Designing a nanobody against a DUF6894 domain

An aspartate on a target helix sat where the starting nanobody's CDR1 and CDR3 loops converged. It belongs to a DUF6894 domain-containing protein from Alphaproteobacteria.

Target sequence: MPKYFIDVAEGTHFIEDEVGTILPDRESGRQVALQSLSDMIKEDLPTGENQTFIATVRDEQGEESYCAKITLSARSSTPLA

Starting nanobody: QVQLVESGGGLVQPGRSLRLSCAASGYTYRISYMAWYRQAPGKQRELVASIFNDDLITYADSVKGRFTISRDNGKNTVYLQMNSLKPEDTAVYYCNVLVGRYWGQGTQVTVSS

The two are predicted to dock like this:
């Protein structure tokens, strides 16, 4: 069963996956990466209006098979007084 | 901040069983990916078993058929049932969530006569 490495970045903070995980195929790697990125945002989101999160899936040869980027861009609307 | 607490390790004789537990706290949602890794002295940390969304379960070849990963659907708790333990299974076992992001402090498993 193939091994995949899922790196994550939040702004300038980068965590390289040095150990990897075993998944049956590339589609499973995509799903795990996306869901992990979503879960990570739930933990960090409340503190910022502009944030970038990236998850990258690499195979055992070091080749990227998937990359997802989520960008939060938010603004407050000021009511007319 | 997420906190992971492993328990259930110990010293056992070959052929016996242990059940590890990992409770994840500080979460307001159900975690999708949970896994067990292990690290023996002088070796690199390796995946033992993983579970994703209750459906996708994987095992390292060295433990397949002997170990079973499971989770409590009502809690963010993952289990590892370890049967037919061998001296080669001696290691510190670590709980992991969010694929490498959060790690527990580990629980020692020693399999020796």
């Amino acid at each position: 069963m193939p091994k995949y490495f899922i790196d994550v970045a939040e702004g300038t903070h980068f965590i390289e996956d040095e150990v990897g995980t075993i998944l049956p195929d590339r589609e499973s790697g995509r799903q795990v990466a996306l869901q992990s990125l979503s879960d990570m945002i739930k933990e960090d989101l409340p503190t910022g209006e502009n944030q970038t999160f990236i998850a990258t899936v690499r195979d055992e040869q070091g080749e990227e098979s998937y990359c997802a980027k989520i960008t939060l861009s938010a603004r407050s609307s000021t009511p007319l007084a | 901040q997420v906190q992971l607490v492993e328990s259930g390790g110990g010293l056992v004789q070959p052929g016996r069983s242990l059940r590890l537990s990992c409770a994840a706290s500080g979460y307001t949602y159900r975690i999708s990916y949970m896994a067990w890794y292990r690290q023996a002295p002088g070796k690199q940390r390796e995946l033992v078993a993983s579970i994703f969304n209750d459906d996708l379960i994987t095992y390292a070849d060295s433990v397949k058929g002997r170990f079973t990963i499971s989770r409590d659907n009502g809690k963010n708790t993952v289990y590892l049932q370890m049967n037919s333990l061998k001296p080669e299974d001696t290691a510190v076992y670590y709980c992991n969530v969010l694929v490498g992001r959060y790690w527990g402090q580990g629980t020692q498993v020693t399999v020796s006569s």

That aspartate is D39, with numbering sequential along each chain rather than by an antibody scheme. None of these binders was made or tested, and all structures and binding effects are predictions. Every mutation was in the nanobody, and each variant was built from and compared with the incumbent, the best design so far.

1. L56→E in CDR2 weakened predicted binding. The leucine had rested against target P24, whereas the variant had no reliable pose. A charged carboxylate probably made a poor partner for the nonpolar proline ring.

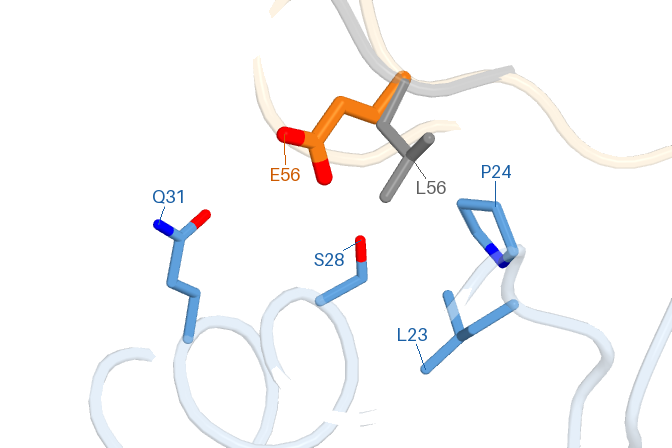
Binder L56→E, overlaid on the earlier design's pose near target L23, P24, S28 and Q31, with the old side chain gray, the new one orange and target residues blue. Here and below, any dashes link polar atoms that lie close in one sampled model; only those that persist from model to model count as bonds in the text.

2. Y29→R in CDR1, paired with F52→L in CDR2, left predicted binding about the same. Arginine kept contact with target K42 but gave up the tyrosine's contacts with D39 and E43, including a backbone hydrogen bond to D39. Leucine covered target Q31, V32 and Q35 as phenylalanine had, and binder L56 reached target S28. The pair was not kept.

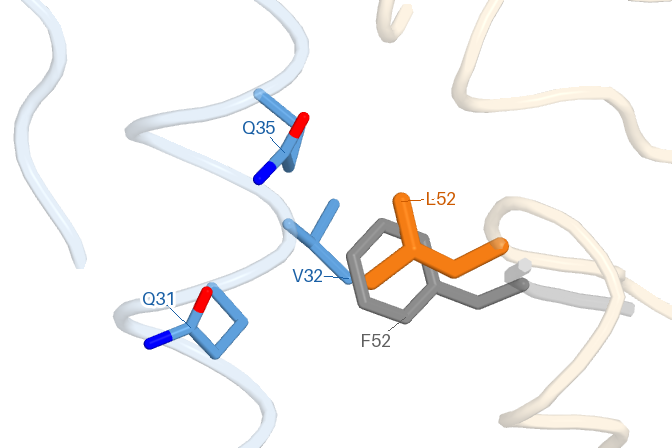
Binder F52→L beside target Q31, V32 and Q35.

3. With Y29→N and, in CDR3, V99→W, the nanobody was far less likely to bind, by the model. Tyrosine had lain along the target helix and valine against target I6 on a strand; neither replacement could be placed with confidence. Tryptophan may have been too bulky, or asparagine too short, but their effects could not be separated.

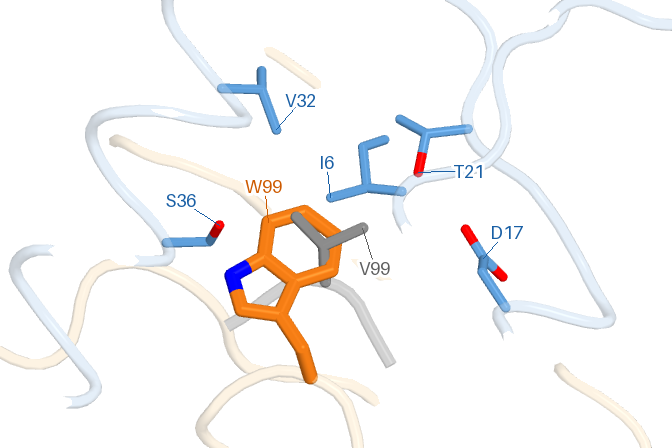
Binder V99→W near target I6, D17, T21, V32 and S36.

4. Y33→K in CDR1 was predicted to destabilize the complex severely. Tyrosine had linked strand and helix, hydrogen-bonding to target T21 while leaning on V32. No dependable pose emerged with lysine, which presumably brought an unwelcome charge to a spot suited to a polar-tipped ring.

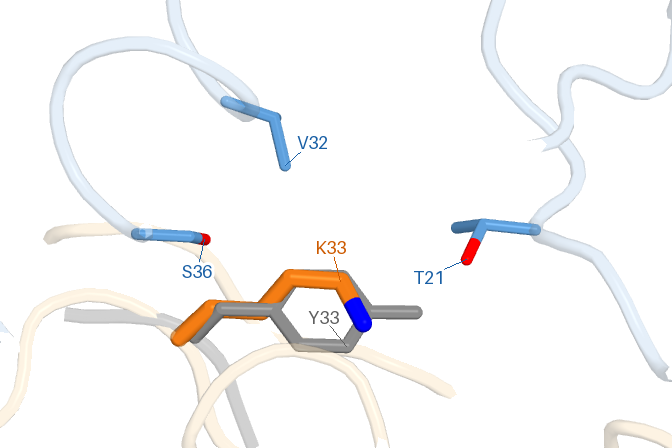
Binder Y33→K near target T21, V32 and S36.

5. Predicted binding was weaker after F52→D. The ring had covered target V32 and the flanking Q31 and Q35, and without it the binding mode became uncertain. A short, charged side chain was probably ill suited to that nonpolar valine.

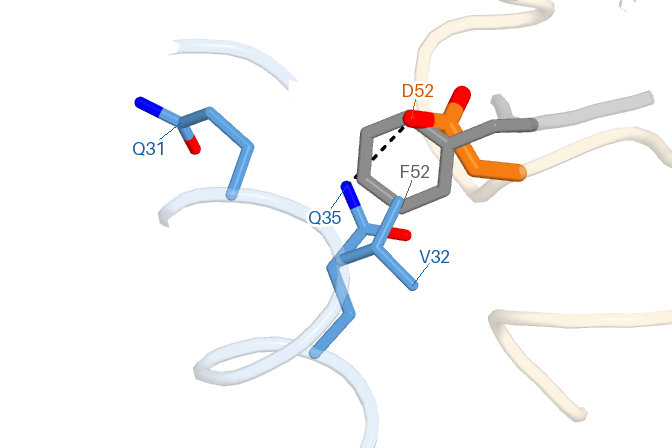
Binder F52→D near target Q31, V32 and Q35.

6. Combining Y33→W with T58→N in CDR2 made binding less likely, by the model. Tryptophan still touched target T21 and V32 but lost the hydrogen bond to T21. Asparagine preserved threonine's bond to the backbone of target I22 but no longer touched M1. Either loss could have outweighed a new contact between binder L56 and target L23.

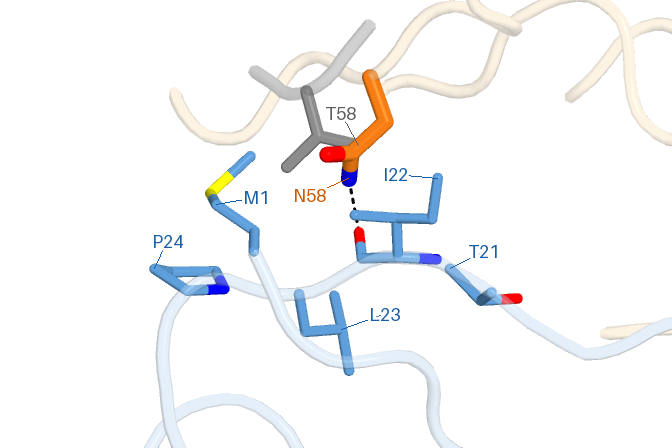
Binder T58→N among target M1, T21, I22, L23 and P24.

7. S32→A in CDR1 made no real difference to predicted binding. The serine hydroxyl's hydrogen bond to target D39 disappeared, while the backbone bond to D39 and the contact with target Q35 survived. The hydroxyl therefore seemed dispensable, though the incumbent retained it.

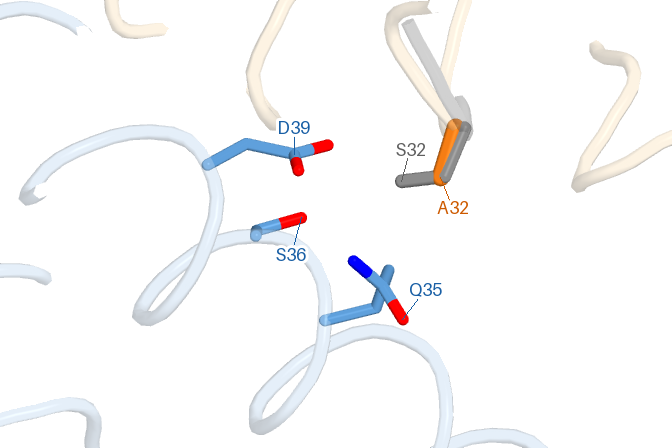
Binder S32→A beside target Q35, S36 and D39.

8. T28→V in CDR1 and F52→E together were predicted to destabilize the complex. The threonine had made no lasting target contact, the phenylalanine had covered target V32, and the variant's pose was unresolved. The earlier aspartate result made the acid the likelier cause, although valine was never tried alone.

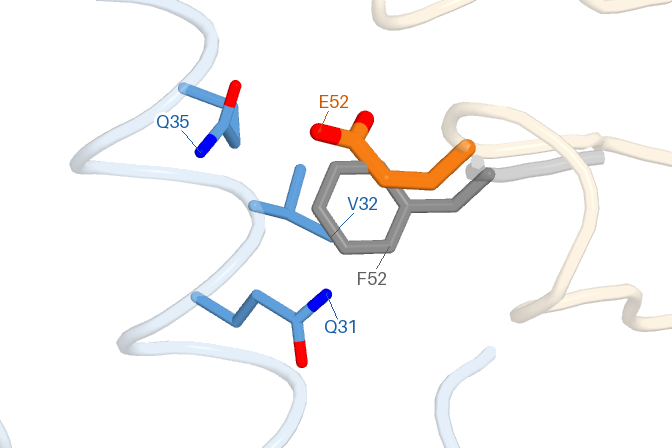
Binder F52→E near target Q31, V32 and Q35.

9. V99→L strengthened predicted binding. Valine had touched only target I6, while the longer leucine also reached V8, S36 and M40, apparently filling a largely hydrophobic space between strand and helix. Nearby, binder R101 gained a salt bridge to target E43, although binder V2 and S32 each lost some packing. This variant became the incumbent.

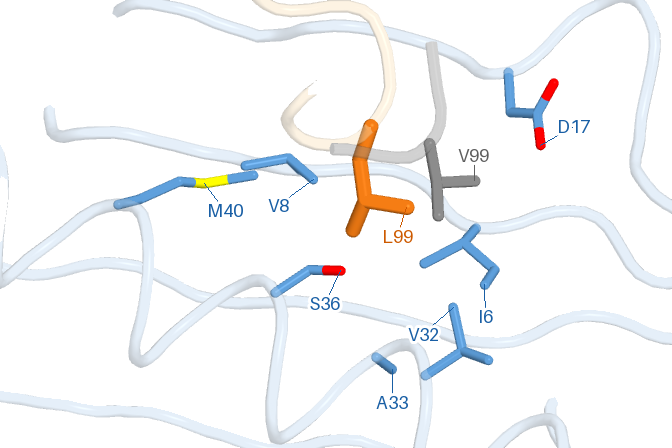
Binder V99→L among target I6, V8, D17, V32, A33, S36 and M40.

10. F52→L, this time with Y102→R in CDR3, was predicted to stabilize the complex. Leucine held on to target Q31 and V32 but not Q35. Arginine replaced the tyrosine's hydrogen bond to target E43 with a salt bridge, and binder Y27 gained contact with target K42. Charge pairing was a plausible source of the gain, but no variant isolated it. Both mutations were carried forward.

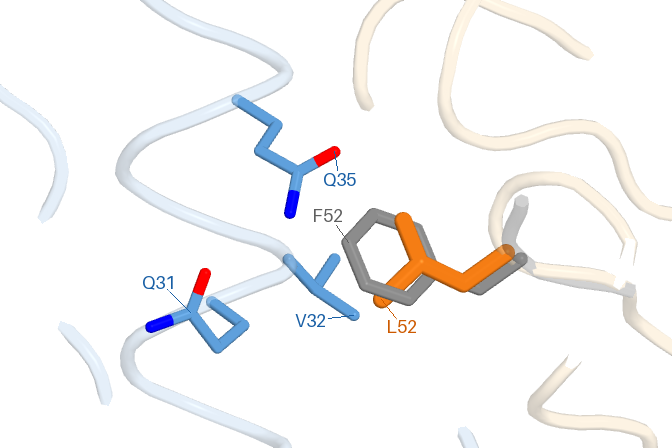
Binder F52→L against target Q31, V32 and Q35.

11. After R101→Y in CDR3, predicted binding was much weaker. Arginine had formed salt bridges with target E10, E43 and D44 and lain against F53; tyrosine touched only target I15. Binder V2 also lost its hold on target E43. This acidic cluster appeared to need a positive charge that a neutral ring could not supply.

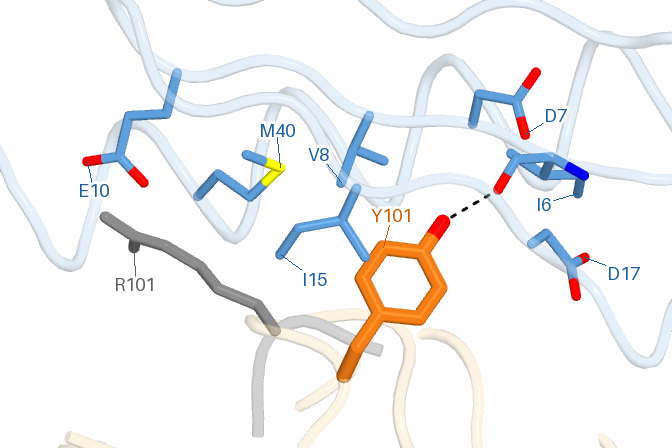
Binder R101→Y near target I6, D7, V8, E10, I15, D17 and M40.

12. L52→M left the nanobody less likely to bind, by the model. Methionine retained target Q31 and V32 and added Q35, but binder N53 lost its hydrogen bond to Q35 and binder S32 its packing there. The flexible side chain may have gained its contact at its neighbours' expense.

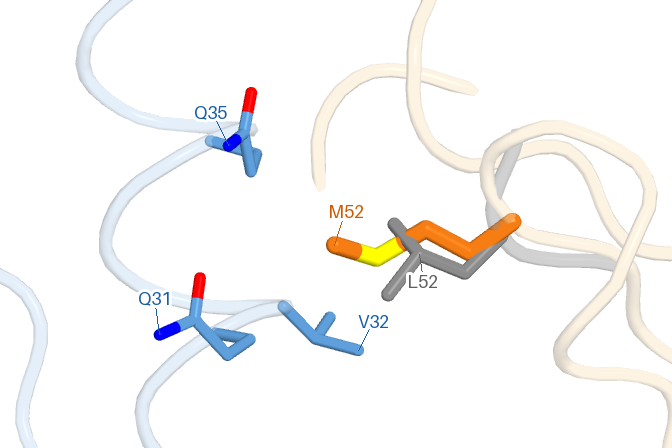
Binder L52→M beside target Q31, V32 and Q35.

13. A large drop in predicted binding followed T58→L. Leucine touched target M1, L23 and P24, but could not reproduce the hydroxyl's hydrogen bond to the backbone of I22. Distant contacts of binder V2, Y27 and Y29 with the target helix also rearranged, suggesting that threonine had helped to position the whole nanobody.

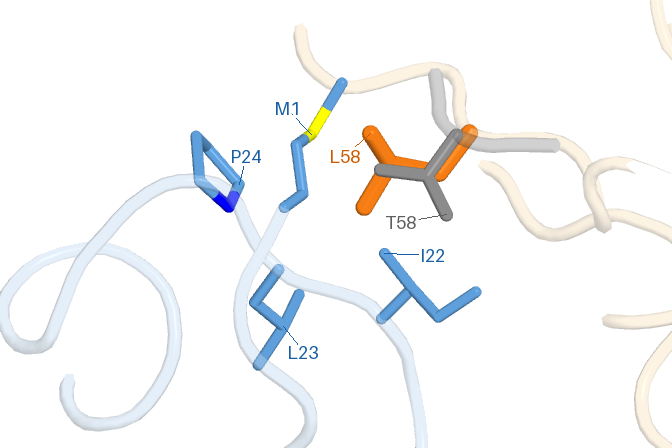
Binder T58→L among target M1, I22, L23 and P24.

14. With L98→H in CDR3, binding was more likely, by the model. Histidine kept the leucine's contacts with target D39 and E43, added M40, and hydrogen-bonded to E43. Binder R101 also settled against target M40. A ring able to donate a hydrogen bond probably suited these acidic surroundings better, and the variant became the incumbent.

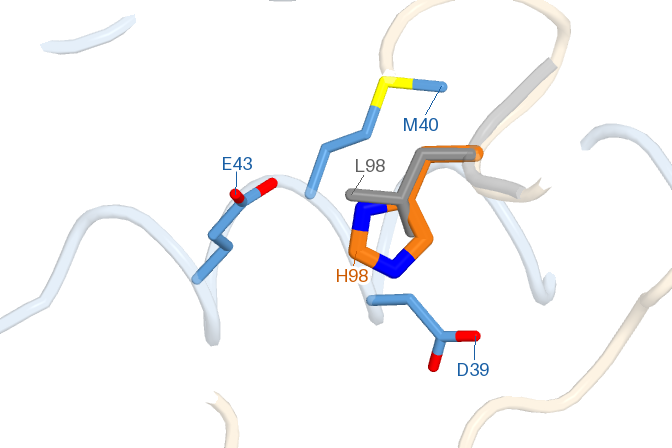
Binder L98→H beside target D39, M40 and E43.

15. L99→F was predicted to destabilize the complex. Phenylalanine kept target I6 and S36 and picked up V32, but lost V8 and M40. Shape seemed to matter more than size here, with branched leucine fitting where a flat ring could not.

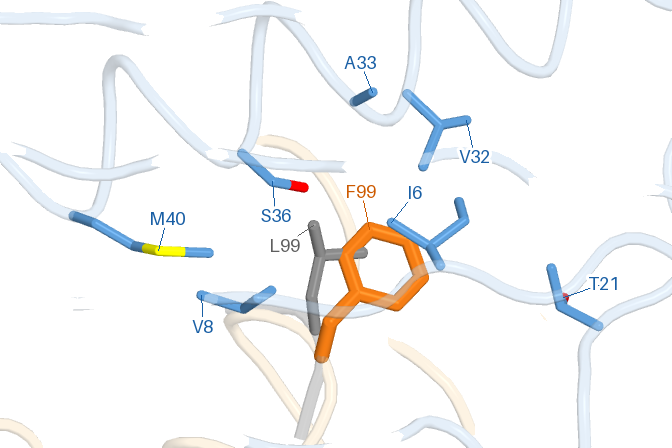
Binder L99→F among target I6, V8, T21, V32, A33, S36 and M40.

16. Predicted binding weakened with Y29→L. By then the tyrosine touched only target K42, and leucine did the same, so the direct contacts did not explain the result. Binder Y27 lost its packing against target D39, which may have reflected a shift in CDR1.

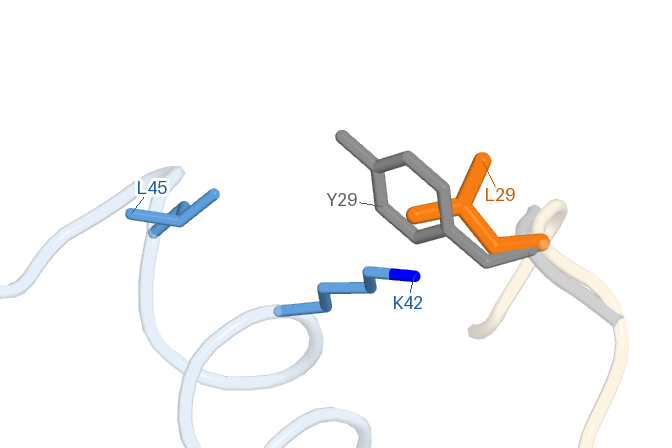
Binder Y29→L near target K42 and L45.

The best design overall came from variant 14 and carried F52→L, L98→H, V99→L and Y102→R. Its predicted binding was far stronger than the starting nanobody's, with a confidently modelled interface.

Final nanobody: QVQLVESGGGLVQPGRSLRLSCAASGYTYRISYMAWYRQAPGKQRELVASILNDDLITYADSVKGRFTISRDNGKNTVYLQMNSLKPEDTAVYYCNVHLGRRWGQGTQVTVSS

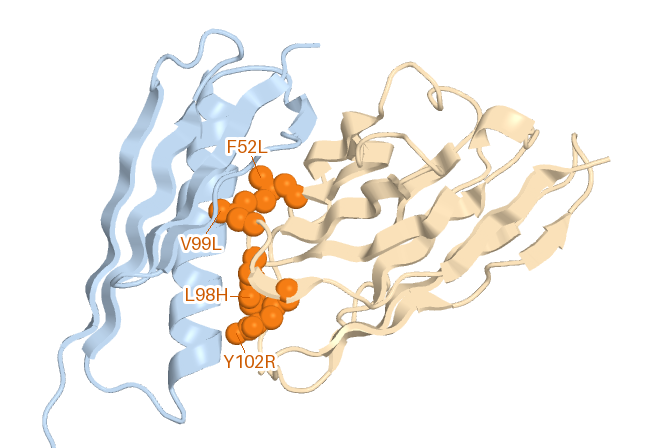
The final complex, with the target pale blue, the binder pale orange and side chains that differ from the start as orange spheres.

For this target, the predictions favored a CDR3 that paired charge with a close hydrophobic fit. Binder R101 met the acidic cluster of target E10, E43 and D44, while binder H98 and, less certainly, R102 helped at E43. Leucine at binder position 99 suited the space lined by target I6, V8 and M40 better than valine or phenylalanine.

Elsewhere, the predictions favored binder Y33 and T58 for their hydrogen bonds to target T21 and the I22 backbone, leucine or phenylalanine at 52 over target V32, and leucine at 56 against target P24. They argued against acids at binder positions 52 and 56, methionine at 52, lysine at 33, leucine at 29 or 58, and giving up the positive charge at 101.